The surface this nanobody covers is a stretch of β-strands and connecting loops on a quercetin dioxygenase-like cupin family protein from Actinoplanes. It mixes small side chains and exposed backbone with polar and charged groups.

Target sequence: MTALRHMATLSEESADGEFGTRCQRVFPLNLIDDETLGAMGCWLEPGRQTEPDQHDQREMVFVTGGRGTLVSGAESTPLRAGDVVFIEKNHEHVVHCTDEPLTWFSVYWPLKETR

Starting nanobody: QVQLVESGGGLVQAGDSLRLSCAASGRTDSDSFDGWFRQALGKEREFVAVIAWNGAYTYYTDSVKGRFTISRDNAKNTVYLQMNSLKPEDTAVYYCARVDLTGPVGLDDPSYYDYWGQGTQVTVSS

Predicted complex (target, then binder):
């Protein structure tokens, strides 16, 4: 067991994923077997939006760059670099990007084991 | 400054269709939403539908889902409400409205909207 662990260096070049955005997963990368948390960095191009997403996990979104808009049902909030936003589980949501690349880091829980 | 003008209202029979238009003057900035609200005689203004500036997000009140479609043409700075299968209970003055996001908003809450049109009457006879 190591007290210090370098989990990732976030880079858009390391991101993949097709679901309306490009993401780099930090967990689970076989570095921590018993974690109940997931995490990822995400990059969204101007003029794009994520696919509608809904999951049985709570999520915190840490906006690291750019600006955009988060919508869920009849609720909407702007996203700006430095913002931290909480998304309650089982609420469909979409992130929109307008004229600057939008980047964020998400932490979500609980992480479910793959069967 | 933004001005909104509705058109396309009228008297129709149940089952008919109408298309409302909301022409905007002034520049549409990113991060705005345009909505349709309606007010029947003796009732409070209620939410009908909303569309994002880029057209990629729409949201409807339950009673109009599957019958009404909100859309926009950004080249004409115009928002539309296509109303199909109209019912007498759809009778109301219809208003278009715009909100520019500066913080969290309830898109179905008229109190958040900054700009309003004067309204157009839709009457659906049985």
């Amino acid at each position: 067991m190591t007290a210090l662990r370098h989990m990732a260096t976030l880079s858009e070049e390391s991101a993949d994923g097709e679901f309306g955005t490009r993401c780099q997963r930090v967990f689970p990368l076989n570095l921590i077997d018993d974690e109940t948390l997931g995490a990822m960095g995400c990059w969204l191009e101007p003029g794009r939006q994520t696919e509608p997403d809904q999951h049985d996990q709570r999520e915190m979104v840490f906006v690291t760059g750019g600006r955009g808009t988060l919508v869920s049902g009849a609720e909407s909030t702007p996203l700006r670099a430095g913002d931290v936003v909480f998304i309650e589980k089982n609420h469909e949501h979409v992130v929109h990007c307008t004229d600057e690349p939008l980047t964020w880091f998400s932490v979500y829980w609980p992480l479910k084991e793959t069967r | 400054q933004v001005q909104l003008v509705e058109s396309g209202g009228g008297l129709v029979q149940a089952g008919d269709s109408l298309r409302l238009s909301c022409a905007a003057s002034g520049r549409t900035d990113s991060d705005s939403f345009d909505g349709w609200f309606r007010q029947a005689l003796g009732k409070e203004r209620e939410f009908v539908a909303v569309i994002a500036w880029n057209g990629a997000y729409t949201y409807y009140t339950d009673s109009v889902k599957g019958r009404f479609t909100i859309s926009r043409d950004n080249a004409k700075n115009t928002v539309y409400l296509q109303m199909n299968s109209l019912k007498p209970e759809d009778t109301a003055v219809y208003y278009c409205a715009r909100v520019d996001l500066t913080g969290p908003v309830g898109l179905d809450d008229p109190s958040y909207y900054d700009y309003w049109g004067q309204g157009t009457q839709v009457t659906v006879s049985s």

All structures and effects described here were computed, and none was confirmed by experiment. Numbering runs sequentially along each chain and follows no antibody scheme.

In the starting model, CDR1 placed Asp31 against the target's Arg67 and Phe33 over its Thr69, Val71 and Ser76. CDR2 reached from the target's His96 to its Gly73–Ala74 turn, while CDR3 ran alongside target residues Ala74 to Thr77. Each mutant was made from the current lead, meaning the best design up to that point.

## Mutant 1: S30T+Y59T+L107Y

S30T+Y59T+L107Y was predicted to destabilize the complex severely. In the starting nanobody, Ser30 had rested on the target's Thr98, Tyr59 had covered its Gly73–Ala74 turn, and Leu107 had fitted against its Ala74 and Ser76. The mutant could not be placed reliably, so its contacts are unknown. Shrinking one side chain at the turn while enlarging another may have spoiled the fit.

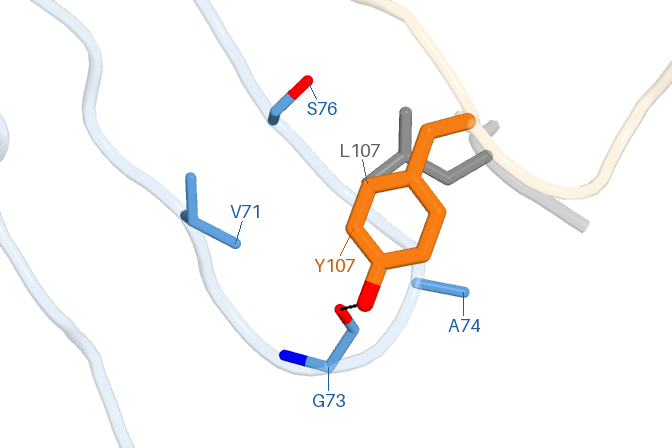
L107Y near target Val71, Gly73, Ala74 and Ser76, with the old side chain in gray, the new one in orange and target residues in blue. In every panel, a dashed line is a polar contact in that particular model; some don't hold up in repeat predictions, and the text doesn't count them.

## Mutant 2: D31T+T102Y

Predicted binding was weaker with D31T+T102Y, so the starting design stayed. The binder's Asp31 had formed a salt bridge with target Arg67 and a hydrogen bond with target Thr69, whereas its Thr102 only grazed target Pro78 and Arg80. No trustworthy pose emerged. Threonine cannot supply aspartate's charge, which is a plausible cause, although the bulky tyrosine could also have contributed.

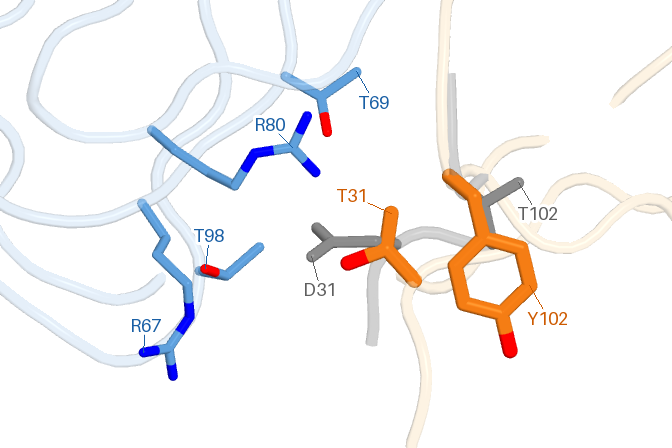
D31T and T102Y with target Arg67, Thr69, Arg80 and Thr98.

## Mutant 3: G103Y+P104Y

G103Y+P104Y, in CDR3, was predicted to stabilize the complex and became the current lead. Binder position 103 made only glancing contact before and after. Next door, Pro104 had leaned on target Thr77, while the new Tyr104 lay against target Glu75 and hydrogen-bonded to it. The binder's Leu101 also gained contact with target Thr77 and Pro78, though its Trp53 left target Thr98.

Tyrosine suits an exposed glutamate, offering a ring for the aliphatic stem and a hydroxyl for the carboxylate. That points toward position 104, but neither mutation was tried alone.

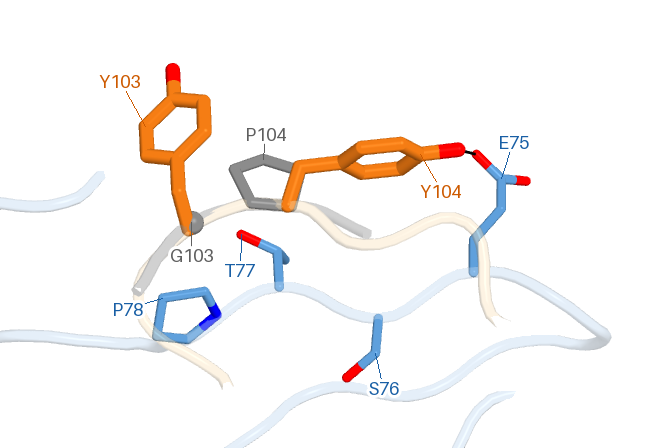
P104Y and G103Y beside target Glu75, Ser76, Thr77 and Pro78.

## Mutant 4: G106R

With G106R, predicted binding was stronger, and the mutation was carried forward. The binder's Gly106 had merely brushed target Ala74. Arginine reached target Glu75, lying along it and forming a salt bridge. The likely benefit was a long, positive side chain meeting an acid that glycine could not reach.

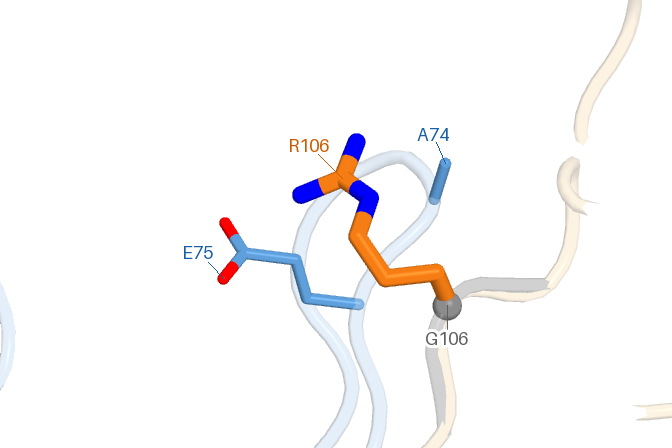
G106R with target Ala74 and Glu75.

## Mutant 5: Y59S+L107Y

Y59S+L107Y gave much weaker predicted binding than the current lead. The binder's Tyr59 and Leu107 had both pressed against the target turn at Ala74, and no dependable pose was found for their replacements. This echoed mutant 1, but both paired L107Y with a small residue at 59, so the cost of each change could not be separated.

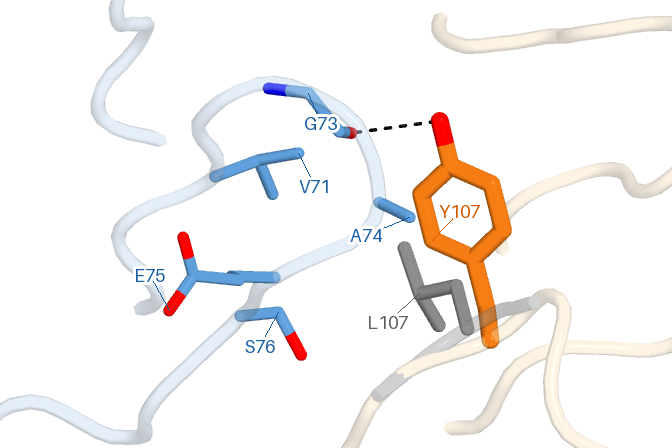
L107Y near target Val71, Gly73, Ala74, Glu75 and Ser76.

## Mutant 6: Y57F

Y57F, in CDR2, was predicted to destabilize the complex and was dropped. Phenylalanine kept the ring contact with target Val71 but lost the hydrogen bond to the backbone of target Gly73. Since only a hydroxyl was removed, that bond probably helped anchor the ring beside the turn.

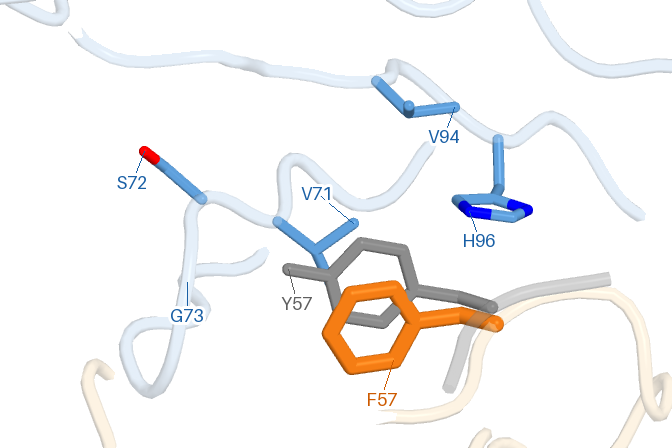
Y57F among target Val71, Ser72, Gly73, Val94 and His96.

## Mutant 7: Y57K+Y104L+L107I

Predicted binding was far weaker for Y57K+Y104L+L107I. The mutations removed the tyrosines that had hydrogen-bonded to target Gly73 and Glu75, and put a β-branched side chain where leucine had fitted against target Ala74 and Ser76. Any of these could have mattered, and the pose was too uncertain to say which.

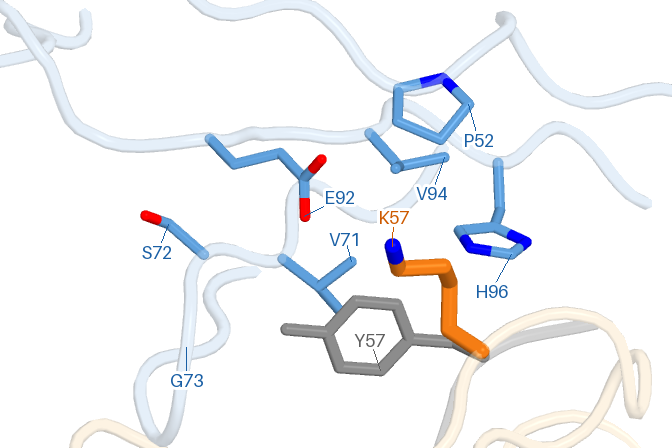
Y57K, laid onto the earlier design's pose, near target Val71, Gly73, Glu92, Val94 and His96.

## Mutant 8: A52N

A52N left predicted binding essentially unchanged and was not kept. The binder's Ala52 had no consistent partner, and asparagine just reached target His96. Binder Trp53 regained target Thr98, but in CDR1, Asp31 lost hydrogen bonds to target Thr69 and Thr98, and Phe33 lost contact with that same Thr69. The gains and losses may have cancelled.

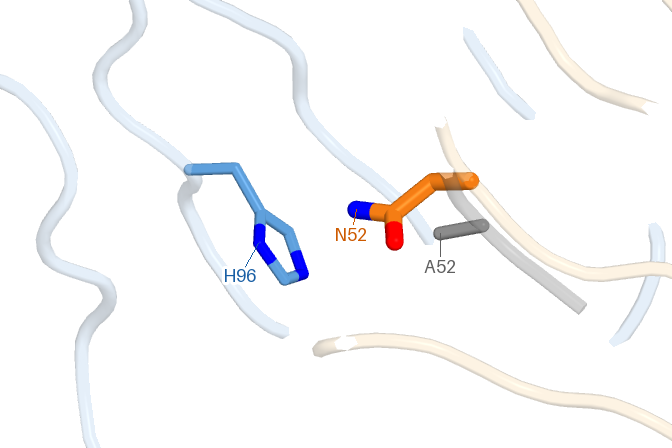
A52N beside target His96.

## Mutant 9: L107N

L107N weakened predicted binding, leaving the current lead in place. The main-chain hydrogen bond and packing with target Ala74 survived, but contact with target Ser76 disappeared. The binder's Phe33 also came away from target Thr69 and Val71, and its Ala56 from target Gln49. Leucine's nonpolar shape apparently helped seat the wider interface in a way a polar amide could not.

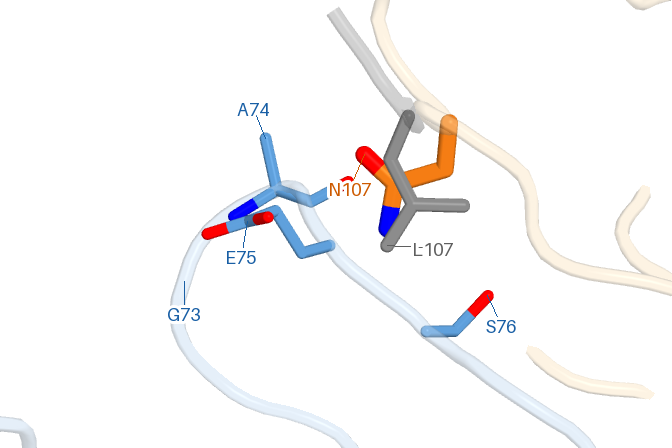
L107N with target Gly73, Ala74, Glu75 and Ser76.

## Mutant 10: L101P+Y104F+R106N

L101P+Y104F+R106N was predicted to destabilize the complex greatly. In CDR3, Leu101 had spanned target Thr69, Ser76, Thr77 and Pro78, whereas proline only skimmed the last of these. Binder Phe104 sat on target Thr77 instead of Glu75, and binder Asn106 could not keep the salt bridge. Contacts shifted in the other loops too. Losing a hydrophobic anchor together with both partners of the glutamate probably explains the size of the drop.

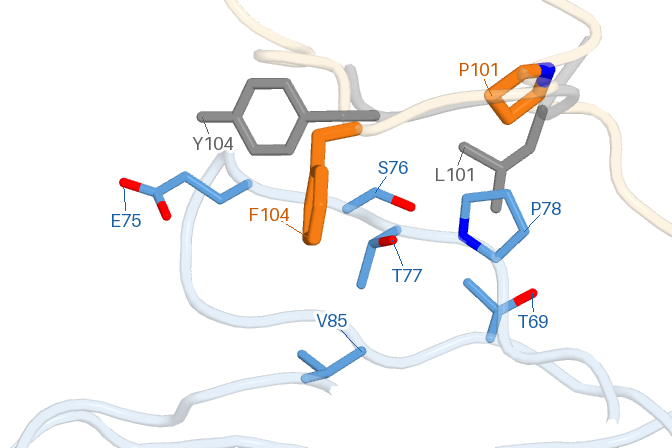
Y104F and L101P with target Thr69, Glu75, Ser76, Thr77 and Pro78.

## Mutant 11: A52N+N54I+Y103G

A52N+N54I+Y103G gave stronger predicted binding and became the current lead. Binder Asn54 had hydrogen-bonded to target His96. Now binder Asn52 took over that role and also bonded to target Gln49, while Ile54 in the same loop settled against target Gly47 and Thr98. The restored binder Gly103 remained peripheral.

Elsewhere, the binder's Ser30, Phe33 and Tyr57 gained contacts with target Asp99, His96 and Gln49, respectively. Its Trp53 left target Thr69 and His96, and its Asp31 lost the bond to that threonine. Because A52N alone had been neutral, the two CDR2 mutations may have cooperated, though a contribution from Y103G cannot be excluded.

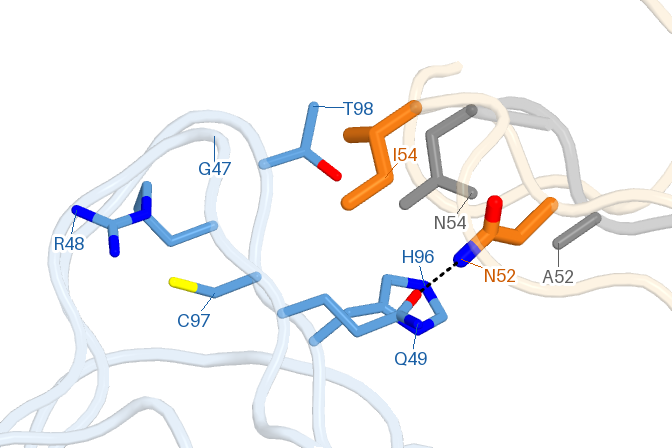
N54I and A52N with target Gly47, Gln49, His96 and Thr98.

## Mutant 12: A56G

A56G made no appreciable difference to predicted binding, and alanine stayed. Glycine lost the packing against target Gln49 but preserved the backbone hydrogen bond to it, suggesting that the methyl group added little.

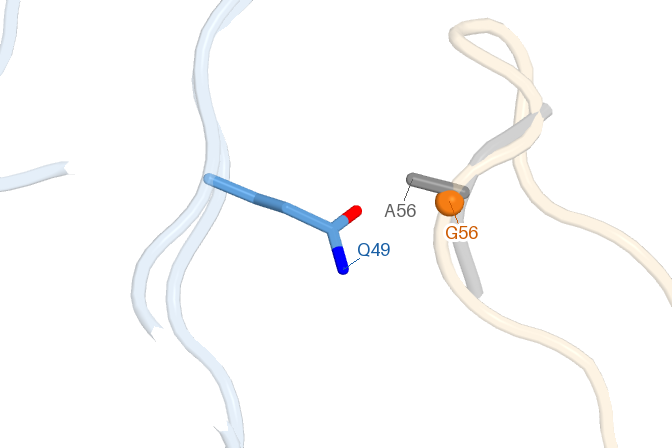
A56G next to target Gln49.

## Mutant 13: D31L

A less stable complex was predicted for D31L. Leucine touched target Arg67, Gly68 and Arg80 but could not form aspartate's salt bridge. The binder's Asp29 and Ser30 picked up target Arg67 instead, while its Phe33 lost target Thr69 and His96 and its Asn52 lost the bond to target Gln49. A substitute charge pair seemingly did not make up for the rearrangement.

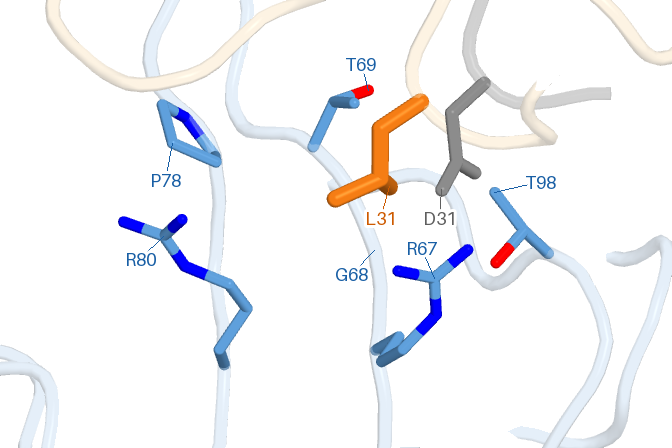
D31L with target Arg67, Gly68, Thr69 and Arg80.

## Mutant 14: S111G

Predicted binding held steady with S111G, which was not adopted. Neither serine nor glycine at this CDR3 position made lasting contact with the target.

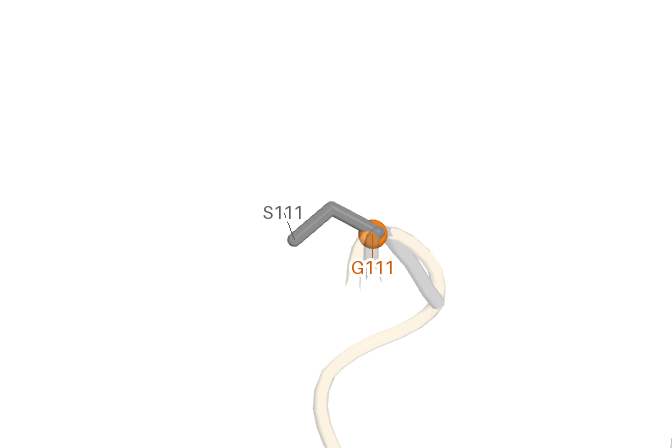
S111G, with no target residue close enough to be drawn.

## Mutant 15: D29F+D34T+A56G

D29F+D34T+A56G was predicted neither to stabilize nor to destabilize the complex, so the current lead stood. Binder positions 29 and 34 had no regular target partner before or after, and its Gly56 again kept the backbone bond to target Gln49. The binder's Phe33 and Leu101 lost contact with target His96 and Ser76, respectively, at no evident net cost.

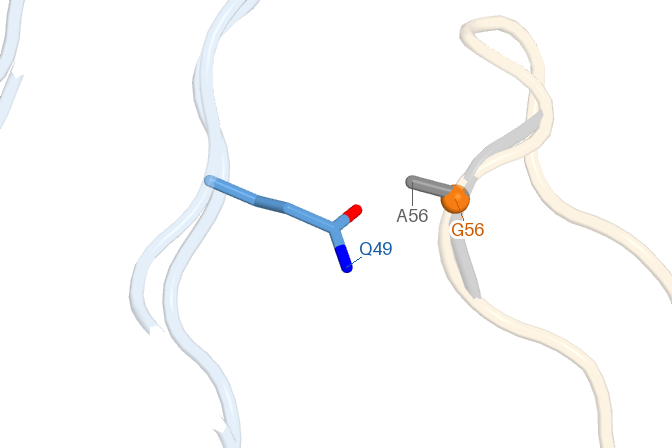
A56G and target Gln49.

## Mutant 16: S30L

With S30L, predicted binding was about the same, and serine was retained. Binder Ser30 had touched target Thr98 and hydrogen-bonded to target Asp99, whereas leucine only brushed target Arg67. Binder Arg106 gained packing against target Glu75, which may have offset the loss, or the serine's contacts may simply have been worth little.

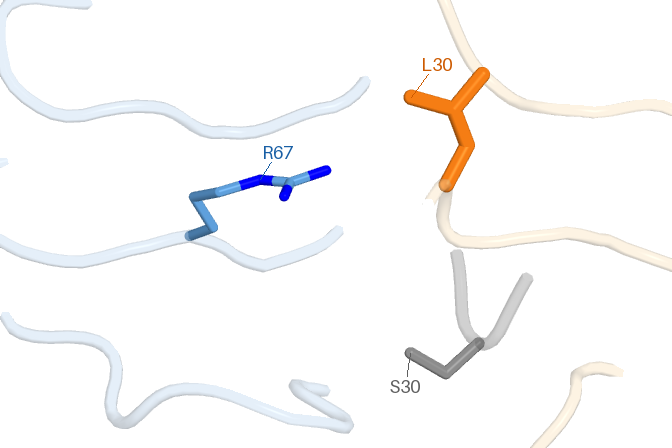
S30L near target Arg67, with the old binder laid onto the new pose.

## Mutant 17: N52R+Y57W+Y59F

N52R+Y57W+Y59F made predicted binding much weaker. In CDR2, Arg52 held on to target His96 but lost target Gln49. Binder Trp57 still covered target Val71 but lacked tyrosine's hydrogen bonds to target Gly73 and Gln49, while binder Phe59 kept its contacts at the turn. In CDR1, Ser30 lost its contacts and Asp31 its salt bridge to target Arg67. The larger residues at 52 and 57 may have pushed the binder out of register.

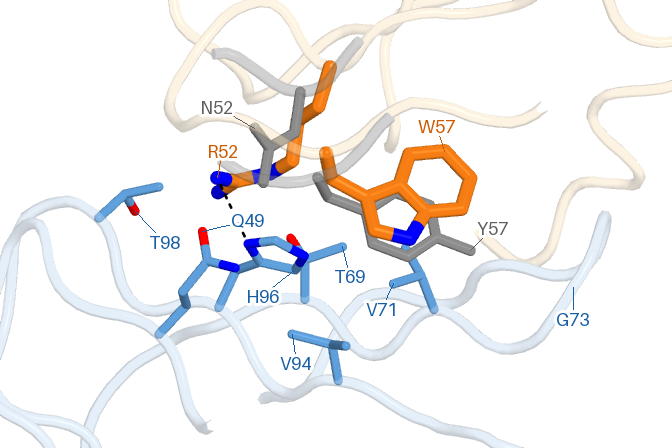
Y57W and N52R with target Gln49, Val71, Gly73, Val94 and His96.

## The final design and what the predictions favor

The best design was mutant 11, which differed from the start by A52N+N54I+P104Y+G106R. Its predicted binding was much stronger than that of the starting nanobody, with moderate confidence in the modelled interface.

Final nanobody: QVQLVESGGGLVQAGDSLRLSCAASGRTDSDSFDGWFRQALGKEREFVAVINWIGAYTYYTDSVKGRFTISRDNAKNTVYLQMNSLKPEDTAVYYCARVDLTGYVRLDDPSYYDYWGQGTQVTVSS

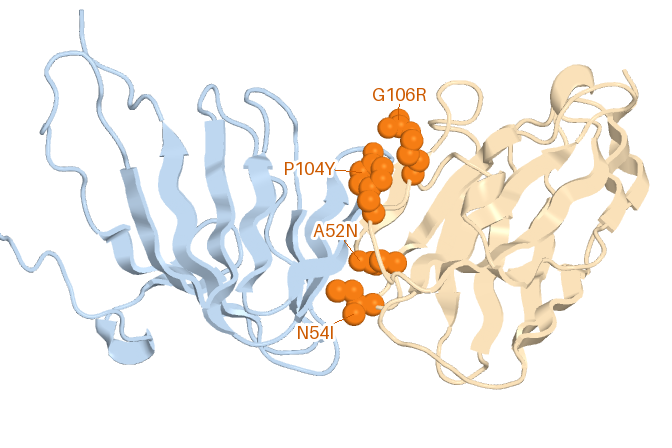
The whole final complex, with the target in pale blue, the binder in pale orange and side chains that differ from the start as orange spheres.

In CDR1, the predictions favor aspartate at 31 facing target Arg67. Binder Phe33 lay centrally but was never varied. In CDR2, they favor tyrosine at 57, with its ring on target Val71 and its hydroxyl available to the backbone of target Gly73. They also favor Asn52 together with Ile54 in that loop, giving hydrogen bonds to target Gln49 and His96 with nonpolar contact beside them. An aromatic at binder position 59 covered the target's turn, although its value was never isolated.

In CDR3, the preferred pattern is backbone pairing from Val105 and Leu107 to target Ser76 and Ala74, leucine side chains at 101 and 107, and tyrosine at 104 against target Glu75. Arginine at binder position 106 helped when introduced, although its salt bridge was not among the final model's main contacts.

Binder positions 29, 30, 34, 56 and 111 tolerated the changes tried. The predictions argue against removing the charge at 31 or the hydroxyl at 57, putting a polar or bulky residue at 107, crowding CDR2 with larger side chains, and stripping CDR3 of its contacts along the target's Glu75–Pro78 strand.